Interviewer: The target is a Bet v I/Major latex protein domain-containing protein from Arachis: MVLSGKLSVEVTVQTPAAKYFNIFITQFHKLQNICERILEGNMHEGDNWHVPHSVKNWTLIVDGKPIKLKEKIEAIDKENKSITYNLFDGDISKNYKVFKFFFQVFEKSDGGATAKFTIEYEKINENVEAPYGFMEFFDKGAKEVDSYLLKA

The starting binder is a nanobody, numbered sequentially rather than by an antibody scheme: DVQLVESGGGLVQAGGSLRLSCAASGFTISSYNLYWGRQAPGKGREWVSGIFRKRGTPAYASSVKGRFTISRDNAKNTLYLQMNNLKPEDTALYYCAREDPNSQYPFDFDYWGQGTQVTVSS

Folding the sequences together gives this model.
């Protein structure tokens, strides 16, 4: 494997899995109001944040600096509480030919959940680093979402 | 006629403070992402801080976080940079810039000012 790779991070959260998953499928636009590292989100194409084919613009802080990218939902699996997103354009296409973000939430016996964030990527060349900065981004963001939901 | 005019620079000793102003005309500052950048002698341009149109959310380069504060006054159409605990490495020409709203990339500016010099003596 020369240019392709996969990175994952798992985050233990106290919010029940169904409630945690639900914010991503009904209130994804609110993440920019909850997460410190999500600076801005708006619609690029379409009018519904939670359907395949609508394209969103995001400005994020990753590795301590602003980046811009586009995102669209590829698939939602409500039964298994998973979502696949394609990330593209902007700072993504500078470094990666392929950049897929897979999100899944698993129930835990103690009433909380495990949120799993996975990036599958293909670099444009060998000089590009794996997207390690996104692992911290997801870890911090997941905990901020959990804190927000526990206060509701 | 879009213009950005910086002021408030000067000579200050290490540990001191300055407040920079960027007076904007020809557009409403709350409708655009705005940045402070700097350029030290013999070096390329470096981003310092940004303020994002939607919520006025600030962001900072790691080298200035905790020392600098970006803000805006929408009524005066003016952007500010409060710089505290200045260090000699903060010596630079400081400019404000407006991000092109159609750009796919951060730091793609369609307008910027002439800048104001900040010199920090050791």
């Amino acid at each position: 494997m020369v240019l392709s790779g996969k990175l994952s991070v798992e985050v233990t959260v106290q919010t029940p899995a169904a409630k945690y998953f639900n914010i991503f499928i009904t209130q994804f636009h609110k993440l920019q109001n909850i997460c410190e590292r999500i600076l801005e989100g708006n619609m690029h194409e379409g009018d519904n944040w939670h359907v395949p084919h609508s394209v969103k613009n995001w400005t994020l802080i990753v590795d301590g600096k602003p980046i811009k990218l586009k995102e669209k939902i590829e698939a939602i699996d409500k039964e298994n509480k998973s979502i696949t997103y394609n990330l593209f354009d902007g700072d993504i296409s500078k470094n990666y030919k392929v950049f897929k973000f897979f999100f899944q939430v698993f129930e835990k016996s103690d009433g909380g959940a495990t949120a799993k964030f996975t990036i599958e990527y293909e670099k444009i060349n060998e000089n590009v680093e794996a997207p390690y900065g996104f692992m911290e981004f997801f870890d911090k963001g997941a905990k901020e979402v959990d804190s927000y939901l526990l206060k509701a | 006629d879009v213009q950005l005019v910086e002021s408030g620079g000067g000579l200050v000793q290490a540990g001191g403070s300055l407040r920079l102003s960027c007076a904007a005309s020809g557009f409403t500052i709350s409708s655009y992402n705005l940045y402070w950048g700097r350029q030290a002698p013999g070096k390329g341009r470096e981003w310092v801080s940004g303020i994002f149109r939607k919520r006025g959310t600030p962001a900072y380069a790691s080298s200035v976080k905790g020392r600098f504060t970006i803000s805006r006054d929408n009524a005066k159409n003016t952007l500010y940079l409060q710089m505290n605990n200045l260090k000699p490495e903060d010596t630079a020409l400081y400019y404000c810039a407006r991000e092109d709203p159609n750009s796919q990339y951060p730091f793609d500016f369609d307008y910027w000012g002439q800048g104001t010099q900040v010199t920090v003596s050791s």

Where do they meet?

Designer: Mainly on target strands carrying L39, E40 and P66 through K68, with nearby loops and helices. The binder's CDR2 lies against L39, while CDR3 spans P66 to G90. Every structure and binding verdict here is computed, not measured.

Interviewer: Does the binder swap R55->G, in CDR2, give tighter or looser binding?

Designer: Much looser, by prediction. R55 hydrogen-bonds to target N33 and the backbone of Q32, I38 and L39. Glycine has no side chain to do this, and no reliable pose emerges.

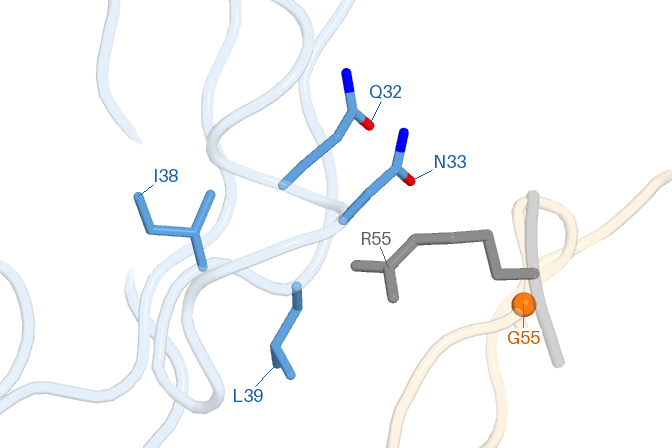
R55->G overlaid on the earlier pose, with the old side chain gray, the new residue orange and target Q32, N33, I38 and L39 blue. Each close-up shows one of several predicted models, with close polar atoms joined by dashes; some don't hold up in repeat predictions, and the text doesn't count them.

Interviewer: Does P106->A, in CDR3, disrupt association?

Designer: No, predicted association improves greatly, making this the parent sequence for subsequent swaps. Alanine keeps proline's packing against target P66 and I67, loses K68, and adds a backbone hydrogen bond to D91. Proline lacks an amide hydrogen, so supplying one plausibly explains the gain.

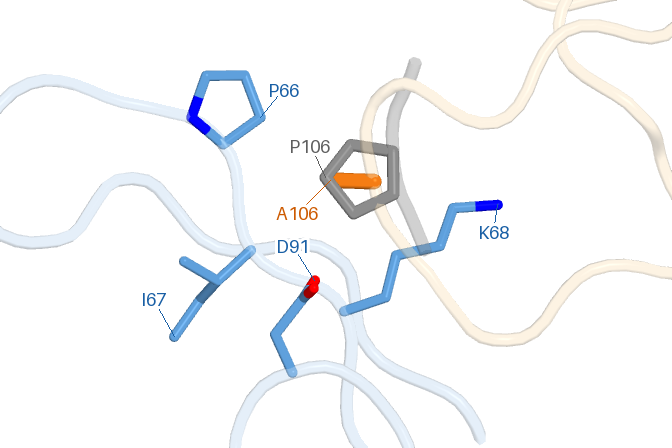
P106->A beside target P66, I67, K68 and D91.

Interviewer: Relative to that parent sequence, is S103->R tighter or looser?

Designer: Looser, as modelled. This CDR3 serine grazes target K68, whereas arginine finds no lasting partner, and binder A106 loses target P66. A positive charge may be unwelcome near that lysine.

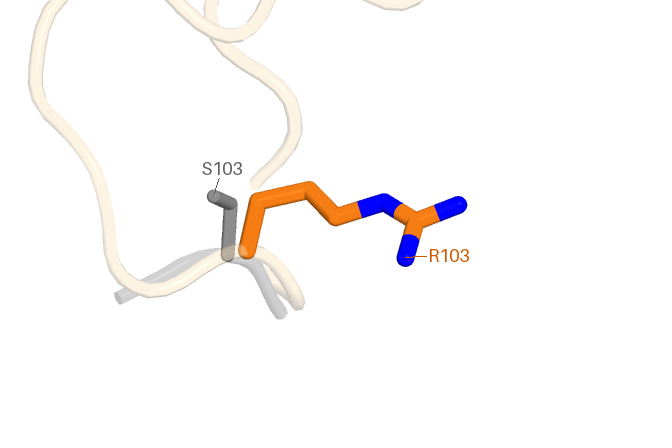
S103->R, with no target residue close enough to draw.

Interviewer: Does F52->R, in CDR2, bind more tightly or more loosely?

Designer: Far more loosely, in the prediction. Phenylalanine rests against target L39. Arginine retains that contact, bonds to L39's backbone and reaches E40, while binder Q104 loses its bond to target K70. Added polar contacts apparently cannot replace an aromatic ring against leucine.

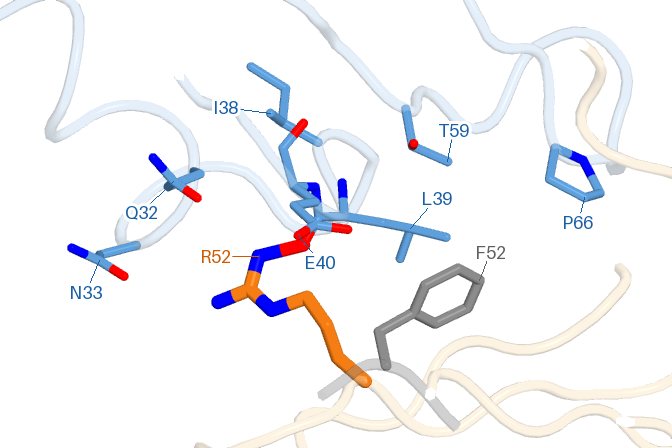
F52->R among target residues including L39, E40 and T59.

Interviewer: Do F52->M, Y105->F and A106->R together disrupt association?

Designer: Yes, predicted association weakens. Methionine keeps target L39, but F105 in CDR3 loses tyrosine's contact with target D91. R106 keeps the backbone bond while bringing positive charge near target K65. No single swap can be blamed.

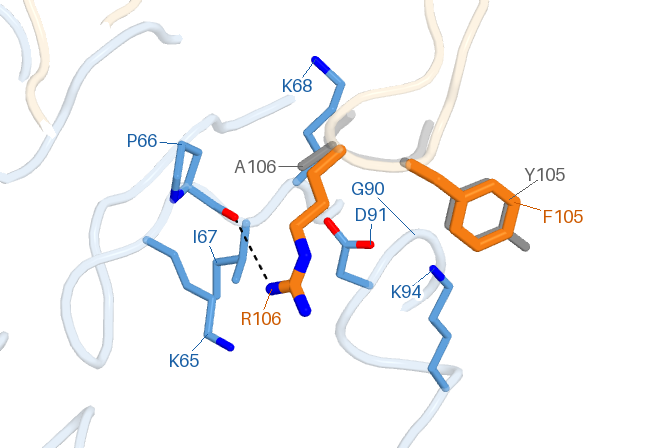
A106->R and Y105->F near target K65, P66, G90, D91 and K94.

Interviewer: Against the parent sequence, is Y35->V, in CDR1, tighter or looser?

Designer: Looser, by computation. Tyrosine only brushes target P66, and valine makes no stable contact. Binder R53 and Q104 also lose their links to target E40 and K70, so the ring may support neighbouring loops.

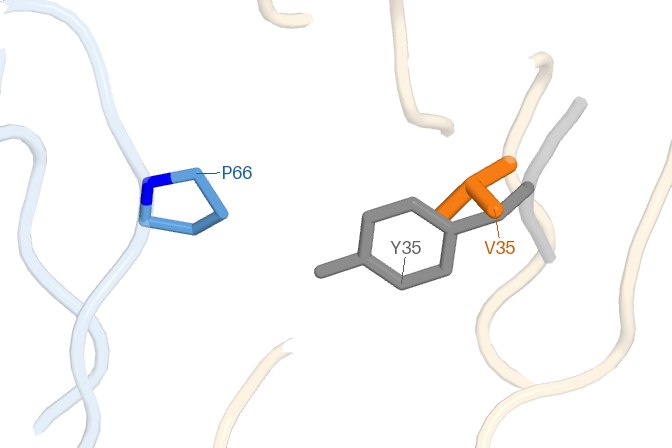
Y35->V beside target P66.

Interviewer: Does combining E99->D, S103->E and A106->K tighten or loosen binding?

Designer: It loosens predicted binding sharply. The parent sequence has a salt bridge from E99 to target K68, with S103 nearby and A106 against target P66. This candidate has no dependable pose, so contacts cannot identify the cause.

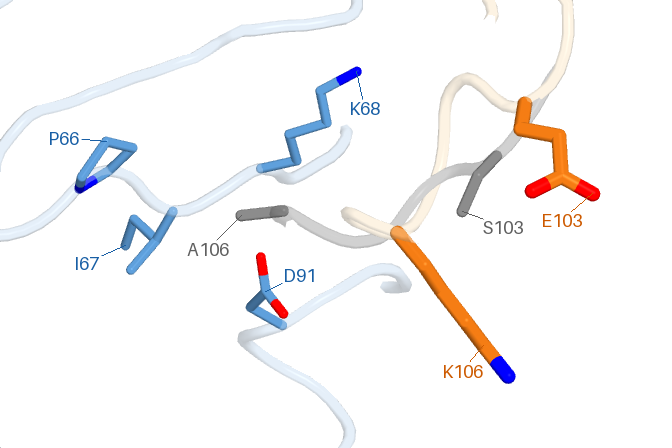
A106->K and S103->E overlaid on the earlier pose, near target P66, I67, K68 and D91.

Interviewer: Does F52->N disrupt association?

Designer: Yes, severely, in the model. Asparagine trades packing against target L39 for a bond to its backbone. Binder F107 loses target P66, and binder K65 approaches the similarly charged target R37. Again, hydrophobic coverage seems worth more here than a hydrogen bond.

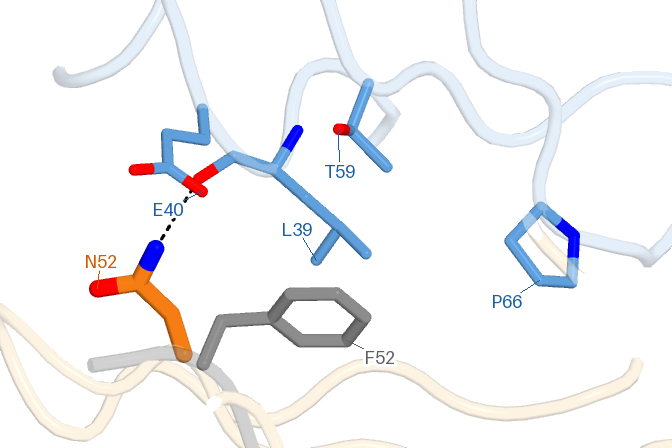
F52->N near target L39, E40, T59 and P66.

Interviewer: Is A106->L a tighter or looser binder than the parent sequence?

Designer: Much looser, by prediction, with no trustworthy pose. Alanine fits against target P66 and I67 while bonding to D91, and leucine may be too bulky for that arrangement.

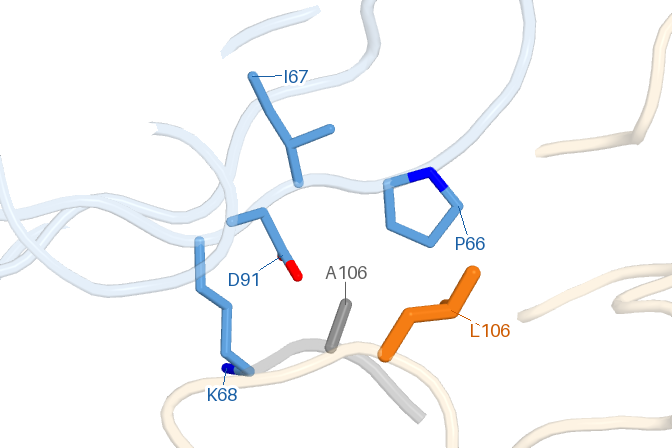
A106->L beside target P66, I67, K68 and D91.

Interviewer: Does A106->K alone bind more tightly or more loosely?

Designer: Far more loosely, as computed. Lysine preserves alanine's contacts and also lies against target D91, but binder Y105 loses its own contact there. The long side chain may crowd its neighbour.

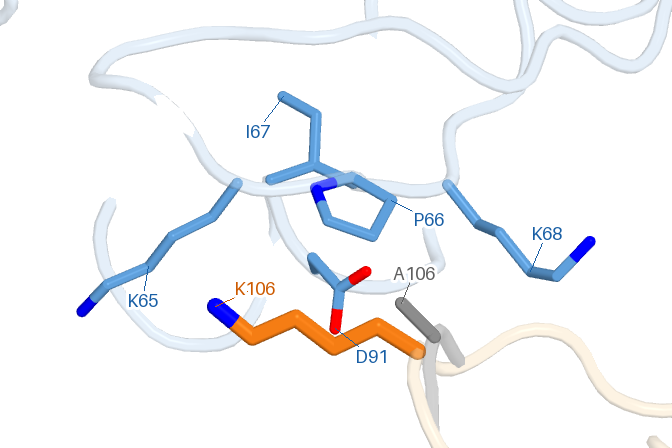
A106->K near target K65, P66, I67, K68 and D91.

Interviewer: Does N33->K, in the binder's CDR1, disrupt association?

Designer: Yes, it is expected to weaken. A hydrogen bond to target E40 becomes a salt bridge, but lysine also sits near target K68. Repulsion may outweigh the new attraction.

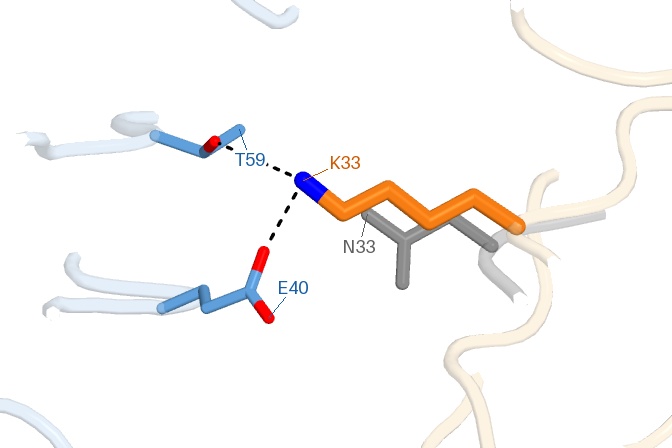
Binder N33->K beside target E40 and T59.

Interviewer: Compared with the parent sequence, is R55->N tighter or looser?

Designer: Neither; predicted affinity is about equal, and arginine stays. Asparagine loses the bond to target Q32's backbone but keeps the one to target N33, while binder K54 settles against Q32. A shorter polar side chain apparently suffices.

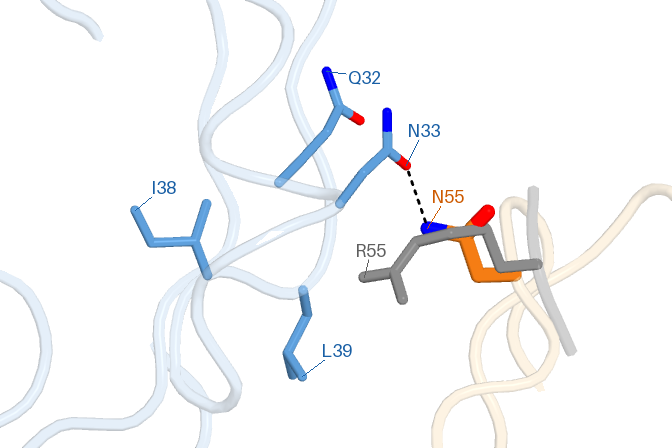
R55->N near target Q32, N33, I38 and L39.

Interviewer: Does Q104->I, in CDR3, bind more tightly or more loosely?

Designer: More tightly, by prediction, and it becomes the parent sequence. Isoleucine gives up glutamine's hydrogen bond to target K70 but stays against G90, and binder R55 regains its bond to target L39's backbone. A nonpolar side chain may suit the surface that glycine leaves exposed.

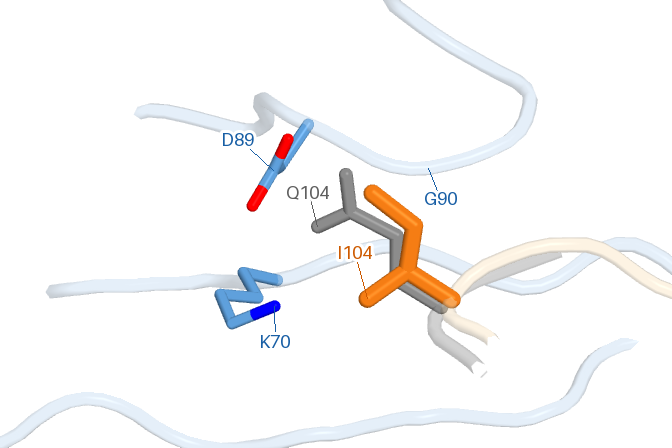
Q104->I beside target K70, D89 and G90.

Interviewer: Do R53->K, R55->G and T57->I, all in CDR2, disrupt association?

Designer: Yes, modelled association weakens. R53's salt bridge to target E40 dwindles to a glancing contact, and glycine loses R55's hold on target Q32, N33 and L39. Position 57 skims L39 either way. Either loss could matter, but this candidate cannot separate them.

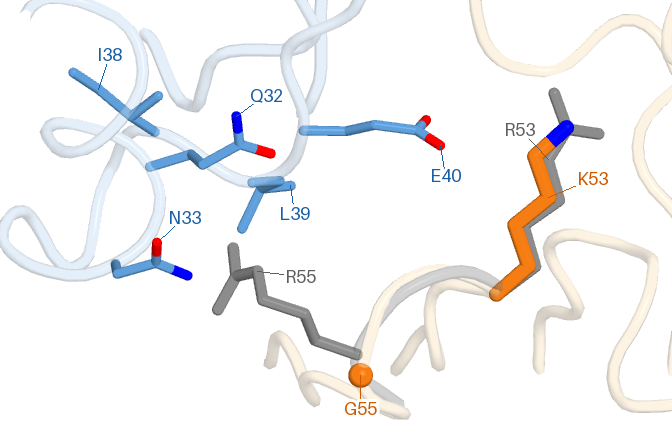
R55->G and R53->K near target Q32, N33, I38, L39 and E40.

Interviewer: Relative to the parent sequence, is F107->V, in CDR3, tighter or looser?

Designer: Looser, in the prediction. Both residues meet target P66, but binder R53 loses its bridge to target E40, and binder R55 loses contacts with target Q32 and N33. The shorter side chain may shift how the nanobody sits.

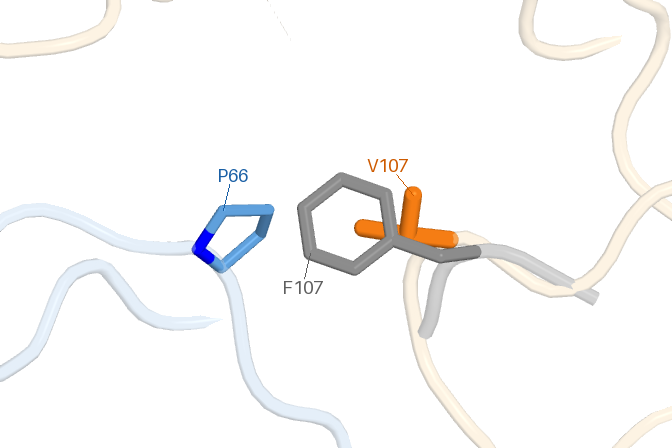
F107->V beside target P66.

Interviewer: Do P58->K, D100->N and F107->L together tighten or loosen binding?

Designer: They tighten predicted binding, and all three enter the parent sequence. Leucine keeps target P66, K58 in CDR2 loses proline's faint touch on target L39, and position 100 in CDR3 has no regular partner before or after. Framework W47 gains packing with target I61 and a bond to G64's backbone. That may explain the improvement, though no swap earns individual credit.

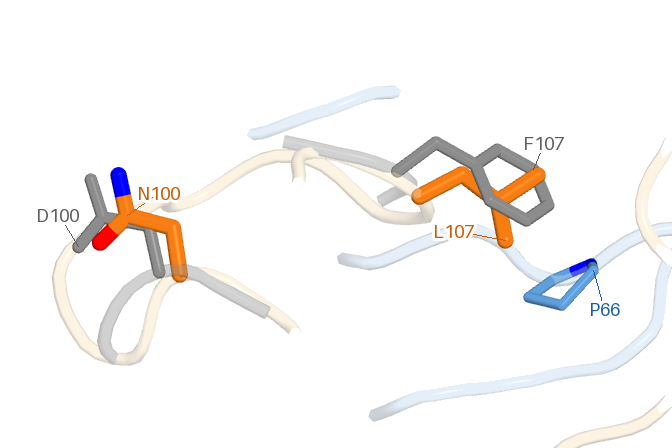
F107->L and D100->N, with target P66.

Interviewer: Do F52->V, K54->N and A106->Q disrupt association?

Designer: Yes, greatly, as modelled. Valine keeps target L39 and E40 but loses T59, and position 54 in CDR2 no longer grazes target N42. Glutamine keeps the backbone bond to target D91 but loses P66, while binder Y105 loses D91. The damage may be shared.

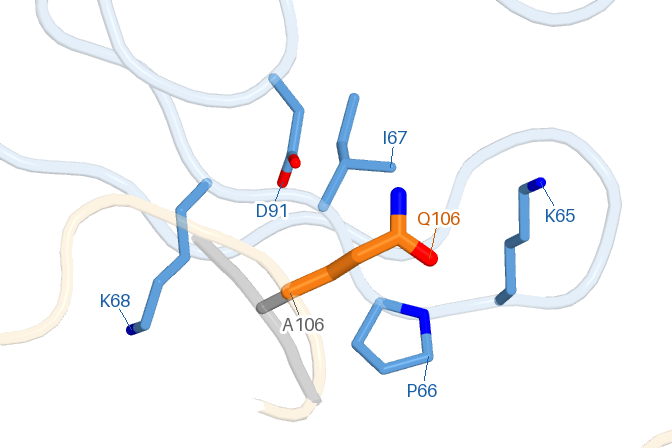
A106->Q near target K65, P66, I67, K68 and D91.

Interviewer: Which candidate is best overall?

Designer: The one carrying P58->K, D100->N, Q104->I, P106->A and F107->L, which has a confidently modelled interface and is predicted to bind far better than the start: DVQLVESGGGLVQAGGSLRLSCAASGFTISSYNLYWGRQAPGKGREWVSGIFRKRGTKAYASSVKGRFTISRDNAKNTLYLQMNNLKPEDTALYYCARENPNSIYALDFDYWGQGTQVTVSS

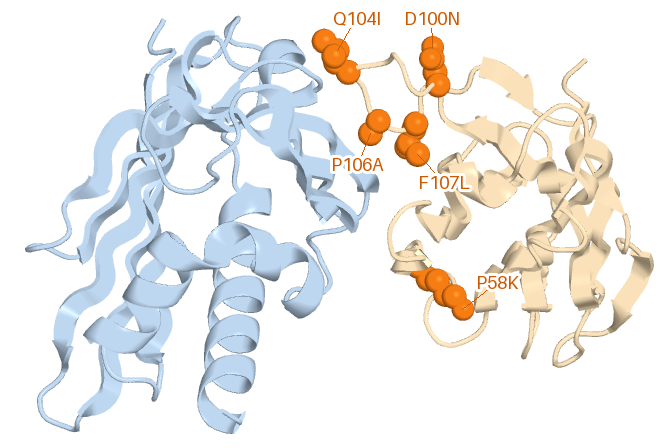
The whole final complex, with the target pale blue, the binder pale orange and side chains differing from the start as orange spheres.

Interviewer: What does this target want from a binder?

Designer: In CDR3, the predictions favor a small residue at 106, specifically alanine, fitting against target P66 and I67 with its backbone free to bond to D91. Around it, the favored design puts isoleucine at 104 against target G90, tyrosine at 105 across G90, D91 and K94, and leucine at 107 against P66. Framework W47 also covers P66.

In CDR2, they favor phenylalanine at 52 over target L39, and arginine or asparagine at 55 bonding to target N33. Binder N33, K65 and E99 supply polar partners for target E40, E36 and K68, respectively.

They disfavor proline or bulk at 106, polar replacements at 52, glycine at 55, valine at 35 or 107, and positive charge at 33 or 103. An extra hydrogen bond or salt bridge is no assurance of better predicted binding, especially when it costs packing or brings like charges together.